The target was a nucleotidyltransferase domain-containing protein from Halobaculum.

Target sequence: MGLSATQETVLDELVGRVPDGVTWCVFGSAAAALHGHDVEPSDIDVFTTEAGAERIRSVFPDAFVGTKELGVSQIDEYRMRGEEVEVVYSVSAKGNQEPLVDLADSEIGSSDGRGVPVLPVRPLVAAYRAMGKHDTAAELAEWFGIESD

Starting minibinder: SEEEERRRFARAMAIITLALNGVKVDGSLTIEVVSYDDDDYYYFDVYATDSNGRRYVLTYRERKN

Here is the predicted structure of the unmutated complex.
Amino acid sequence: MGLSATQETVLDELVGRVPDGVTWCVFGSAAAALHGHDVEPSDIDVFTTEAGAERIRSVFPDAFVGTKELGVSQIDEYRMRGEEVEVVYSVSAKGNQEPLVDLADSEIGSSDGRGVPVLPVRPLVAAYRAMGKHDTAAELAEWFGIESD
Amino acid sequence: SEEEERRRFARAMAIITLALNGVKVDGSLTIEVVSYDDDDYYYFDVYATDSNGRRYVLTYRERKN
Repeated sequence: MGLSATQETVLDELVGRVPDGVTWCVFGSAAAALHGHDVEPSDIDVFTTEAGAERIRSVFPDAFVGTKELGVSQIDEYRMRGEEVEVVYSVSAKGNQEPLVDLADSEIGSSDGRGVPVLPVRPLVAAYRAMGKHDTAAELAEWFGIESD
Repeated sequence: SEEEERRRFARAMAIITLALNGVKVDGSLTIEVVSYDDDDYYYFDVYATDSNGRRYVLTYRERKN
């Protein structure tokens, strides 16, 4: 199982057209698939900054469907080659306490060699746990050998 | 409750943001969420402390309908 050929093409377009200065990563089930988990994602979830989301909208204006709010986040929805892409932005009203860290210095890396930035497995599992998606988190933790908290 | 779901969502957003920001996300990372509201918004101050004792504060808000 894993990503479809069309989903892989969409990811290649994101990598190729989103400027290098934009801090973003794939998360959700697409990230799990990129790490090697046996899942068929129904959509592609991208996490980014507010400035990054603005840049992505400027690059893909014809694919942009609209923006919705979900809790404390904004979600820009895109349809690219028939695939759904959701771009979720982080918001912060306050900066980090010392030390300050630039989001552009993120250690997000590619797990497939294509240059697709992917949220690492530990934060991915932690995010699912935080959302209360315990079955998903447990499945991923077991697959990737992550200790239960 | 809806308040607990909002707190969970804010916590998840903070975890991903910290990971993008180069903060190591593991069992030593502690996170507390303080919630409050005014007439227009729910607010969530997310406090994180890493294994080196560095502290981070991320504040989120959600518009009331």

All structures and binding effects described here were predicted by computation, not measured in a laboratory.

The first variant carried T59W and R61W in the binder's third strand. Predicted binding was about the same as for the baseline, the best design so far, which here was the starting one. W59 kept target K94 but lost A93, while W61 settled against target S92, an apparently even trade.

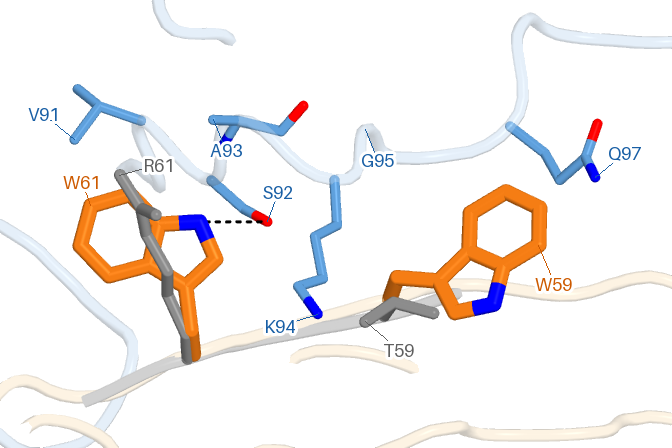
T59W and R61W near target S92, A93 and K94, with old side chains gray, new ones orange and target residues blue. Dashes in these pictures mark polar contacts in a single prediction; some don't hold up in repeat predictions, and the text doesn't count them.

Relative to the baseline, A10M with I15V made the predicted interaction much weaker. Both lay in the binder's first helix. M10 pressed on target V72, which alanine had only grazed, and V15 kept target A126 and A127 while adding P123. These contacts did not explain the loss.

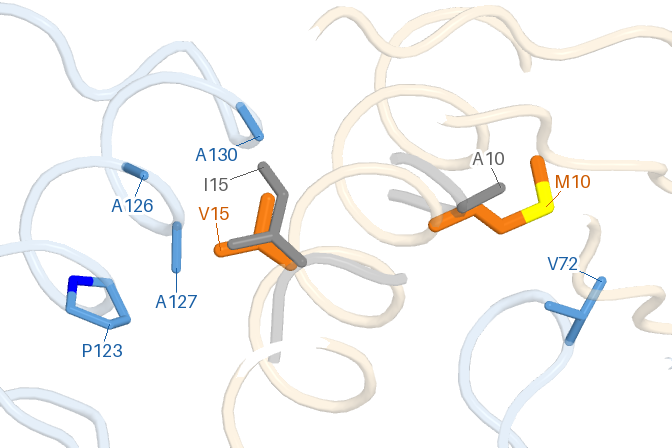
I15V and A10M with target V72, P123, A126 and A127.

When R8Q and I16L were introduced into that helix, predicted binding improved, and this variant became the baseline. Q8 largely withdrew from target M131, while L16 occupied the same hydrophobic pocket as isoleucine, formed by target F27, F47, L119 and A127. Leucine may have fitted better, but neither replacement was tested alone.

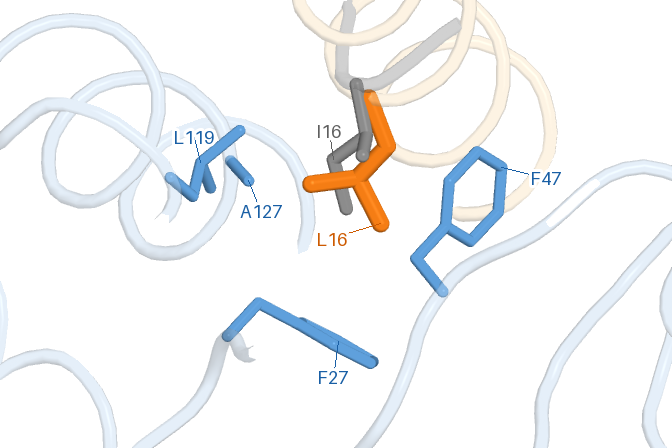
I16L among target F27, F47, L119 and A127.

Predicted binding under L16M and L20F was severely impaired. M16 kept the pocket contacts. F20, farther along the helix, retained leucine's partners, including target W24, C25 and F47, and also reached L103. The ring may have been too bulky for this site.

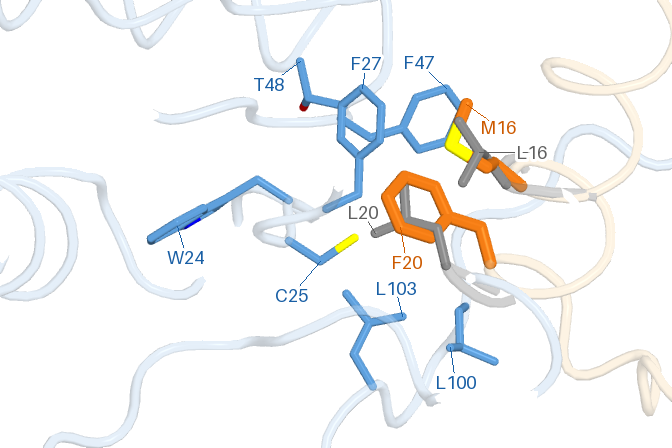
L20F and L16M with target W24, C25, F27, F47 and L103.

Against the baseline, L16F, V25L, T59L and R61H together made the modelled interaction far weaker. F16 stayed in the pocket, and L25, in the loop after the helix, stayed on target P123. L59 lost threonine's hydrogen bonds to target S92 and A93, though H61 bonded to the backbone of V91 and A93. Crowding or the lost bonds could have been responsible.

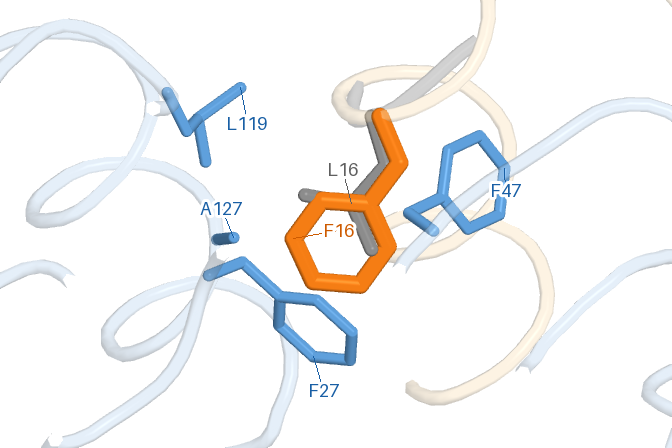
L16F among target F27, F47, L119 and A127.

With F9Q and Y56H introduced, predicted binding stayed about the same. Helix residue F9 had covered target L70 through S73 and M131, whereas Q9 kept only M131. In the third strand, H56 gave up target V101 and only brushed L100. Neither aromatic contact seemed essential.

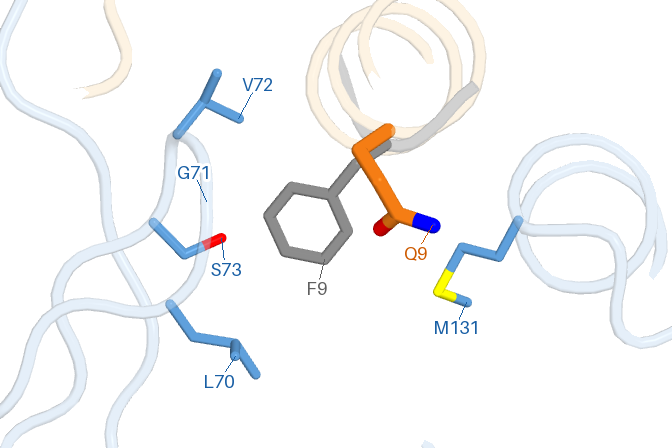
F9Q beside target L70, G71, V72, S73 and M131.

Binding under L16Q, A19R, V25A and R63Q was predicted to be greatly impaired. No reliable pose emerged, so any explanation rested on the old contacts. The variant put a polar amide in the hydrophobic pocket, altered both A19 and V25 against target P123, and removed the charge that paired with target E69.

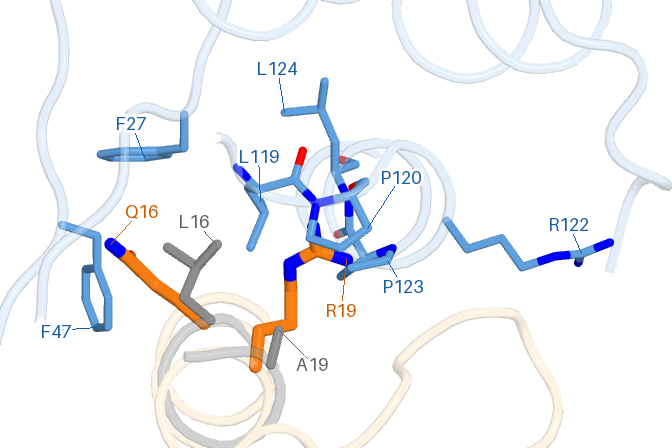
L16Q and A19R laid onto the baseline pose, near target F27, F47, L119 and P123.

Relative to the baseline, Q8R, L16I, G27P and Y60F made the predicted interaction neither stronger nor weaker. R8 returned to target M131, I16 filled the pocket, and loop residue P27 had no stable partner. F60 lay on target V72 and S90 just as tyrosine had, suggesting that the hydroxyl was dispensable.

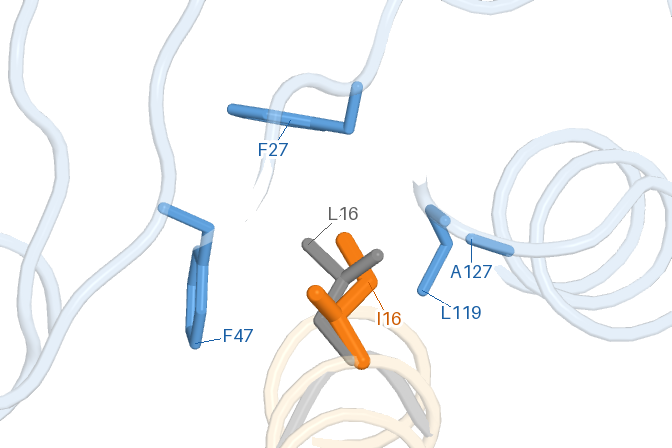
L16I among target F27, F47, L119 and A127.

When G27P, Y36H, L58G and E62P were introduced, modelled binding changed little. Binder positions 27, 36 and 58 had at most glancing contacts before and after. P62, in the third strand, kept target V72 but lost G71. Lying at the margins of the interface probably made these positions tolerant.

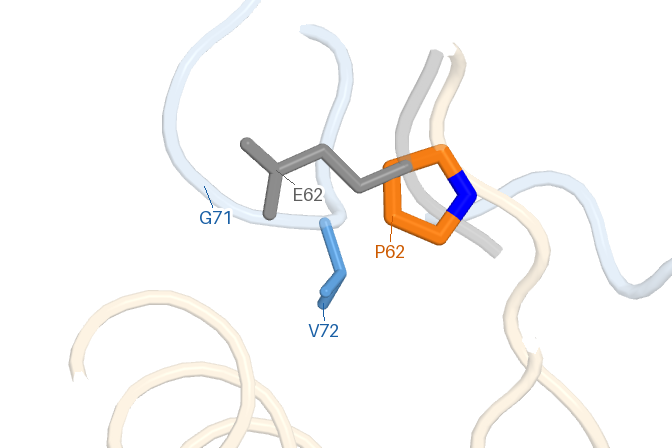
E62P beside target G71 and V72.

Predicted binding under F9M, L16I, N21A and G22F fell sharply. The variant could not be placed with confidence. Binder N21 had rested on target L103, with G22 skirting L103, D105 and S106. Glycine permits backbone turns that phenylalanine disfavors, so G22F was one plausible cause.

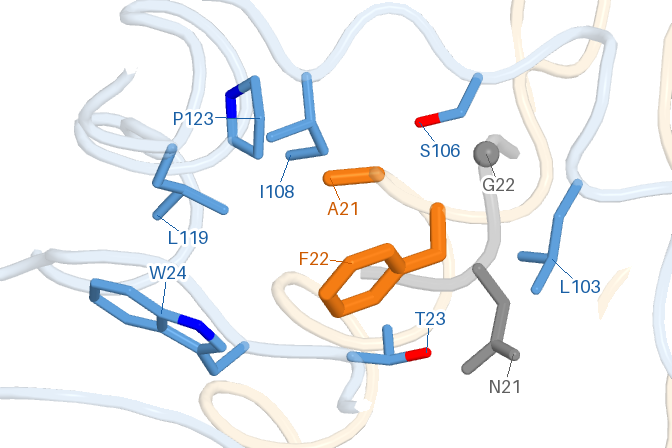
G22F and N21A laid onto the baseline pose, near target W24, L103 and S106.

Compared with the baseline, L16M with R54Q left the predicted interaction about as strong. Flexible, hydrophobic M16 kept all of leucine's pocket partners, and strand residue Q54 only grazed target V101. This tolerance pointed to L20F as the likelier culprit in the earlier L16M variant.

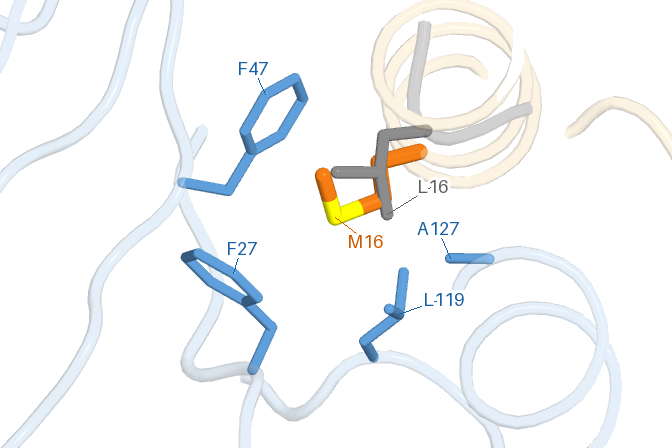
L16M among target F27, F47, L119 and A127.

Once L16V and G22Q were introduced, predicted binding weakened greatly. The pose was again uncertain. Valine may have been too short to fill the pocket, or losing the glycine may have strained the binder's loop beside target L103 and S106.

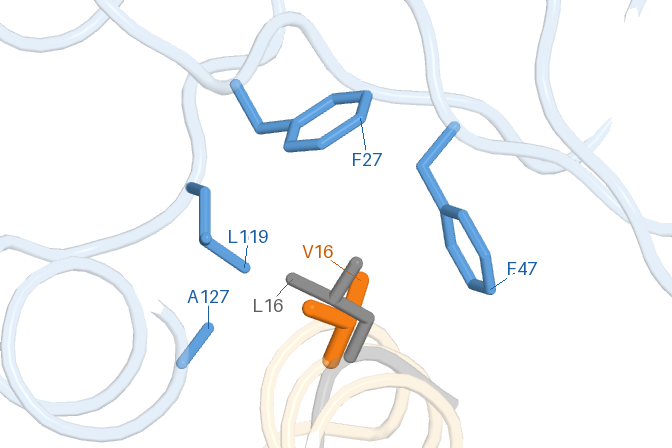
L16V laid onto the baseline pose, among target F27, F47, L119 and A127.

Computed binding under F9M, L16A, N21S and Y43W was heavily impaired. A16 reached only target F47, and M9 only L70 and V72. S21 shifted from target L103 to V101, while W43, in the second strand, stayed on A93. The binder also lost the R63 salt bridge to target E69. An underfilled pocket was a likely contributor.

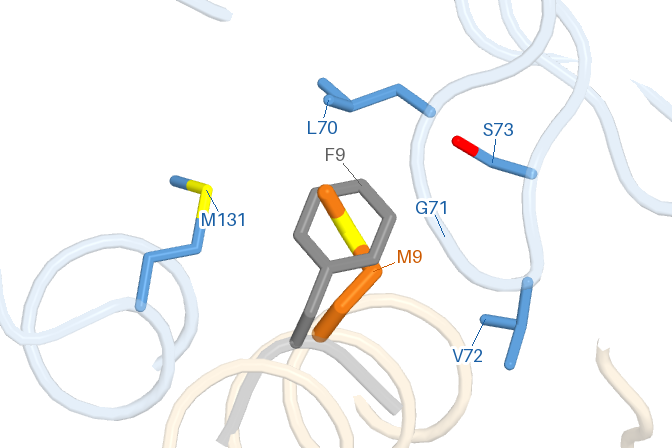
F9M beside target L70, G71, V72, S73 and M131.

Relative to the baseline, A12L with V25I made the predicted interaction weaker. L12 still faced target A127 and M131, and I25 still met P123, but binder I15 and L16 both lost A127. The larger side chain at position 12 may have propped the two helices apart.

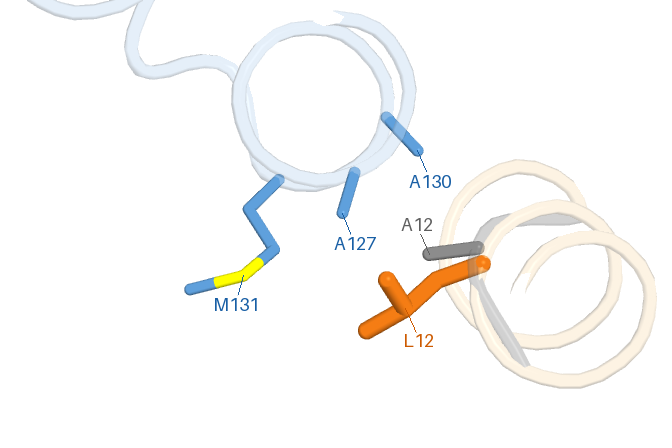
A12L against target A127, A130 and M131.

When L16Y, N21K, R61Y and E62Q were introduced, predicted binding dropped steeply. No dependable pose was found. Tyrosine would have brought bulk and a hydroxyl into the hydrophobic pocket, and lysine a charge beside target L103. The strand replacements near target A93 and V72 could also have contributed.

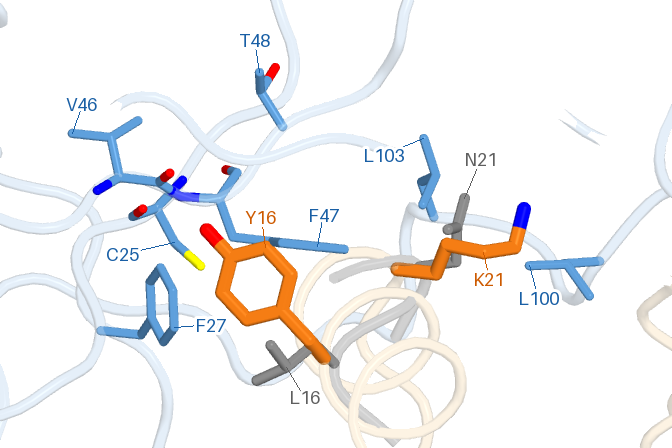
L16Y and N21K laid onto the baseline pose, near target F27, F47 and L103.

Modelled binding under A10M, M13N, V23I and V25F was strongly impaired. N13 exchanged packing on target V72 for hydrogen bonds to S73 and S90, which may have poorly repaid burying an amide. Loop residues I23 and F25 kept target V101 and P123, respectively. M10 again pressed on V72, so its bulk was suspect in both variants that carried it.

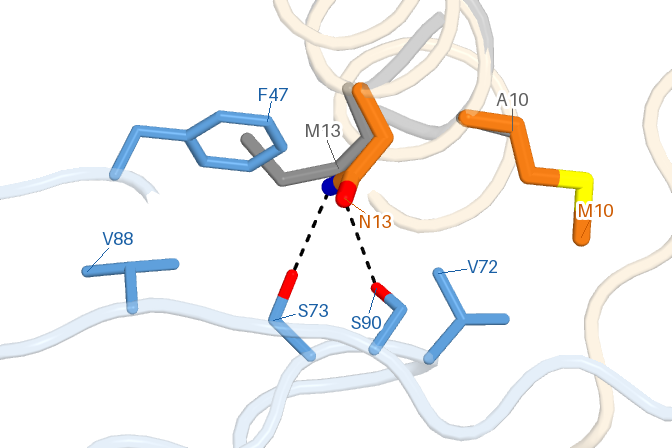
M13N and A10M with target F47, V72, S73 and S90.

Relative to the baseline, F9Q, L16I, Y56H and V57L made the predicted interaction stronger, and this variant became the new baseline. Q9 now hydrogen-bonded to target S73 and the backbone of L70 and V72, suiting a loop with available polar groups. I16 kept the pocket, H56 moved from target V101 to L100, and L57 grazed target N96. The bonds may have helped, but F9Q and Y56H had brought neither these bonds nor a gain without the other two replacements, so the credit belonged to the combination.

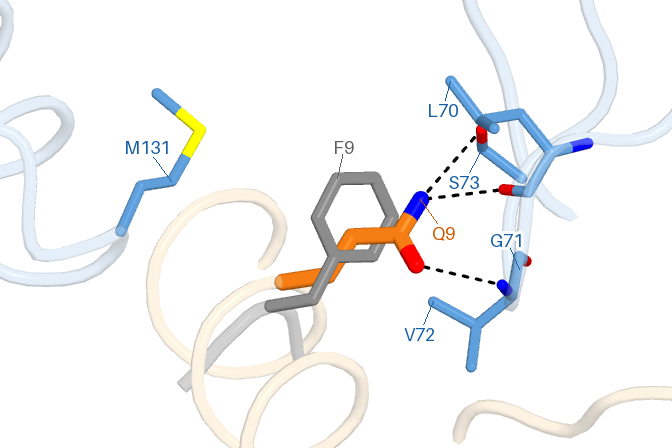
F9Q with target L70, G71, V72 and S73.

With E3R and R11E introduced into the helix, predicted binding stayed about the same. Position 3 remained clear of the target, and E11 lay on target A130 as arginine had. That contact probably used the side chain's carbon stem, whatever its charge.

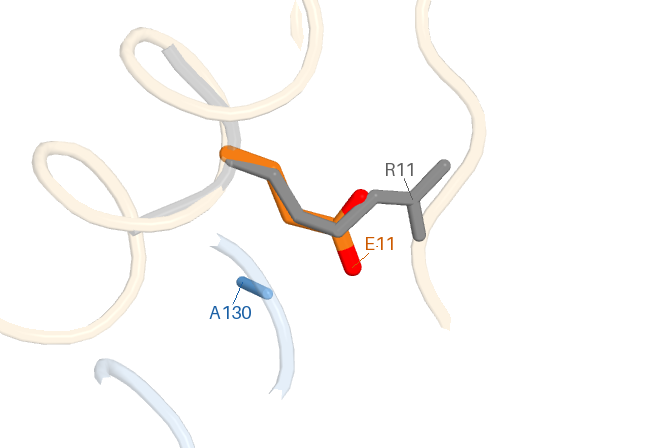
R11E beside target A130.

The best design overall was the preceding variant. It carried R8Q, F9Q, Y56H and V57L, with position 16 back at isoleucine, and was predicted to bind better than the start, with a confidently modelled interface.

Final minibinder: SEEEERRQQARAMAIITLALNGVKVDGSLTIEVVSYDDDDYYYFDVYATDSNGRRHLLTYRERKN

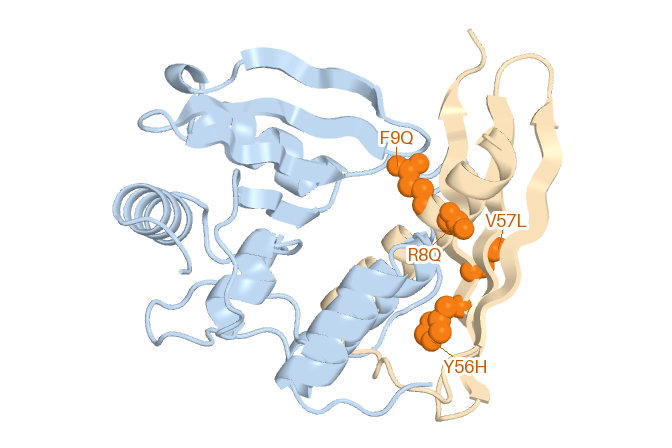
The final complex, with the target pale blue, the binder pale orange and side chains that differ from the start as orange spheres.

The predictions favored a binder helix anchored by medium-sized hydrophobic side chains: isoleucine, leucine or methionine at 16 in the target's F27/F47/L119/A127 pocket, leucine at 20 against target W24 and C25, and methionine at 13 near target F47 and S90. Alanine suited binder positions 10 and 12, while I15, A19 and V25 covered target P123. Position 9 accepted phenylalanine or a hydrogen-bonding glutamine along target L70 to S73, and an aromatic ring at 60 lay on target V72 and S90. Binder positions 3, 11, 27, 36, 54 and 58 appeared tolerant.

The predictions disfavored small, polar or aromatic residues at binder position 16, added bulk at 10, 12 or 20, asparagine at 13, and replacing N21, G22 or V25. Each of these came alongside other replacements, so the individual warnings remained inferences.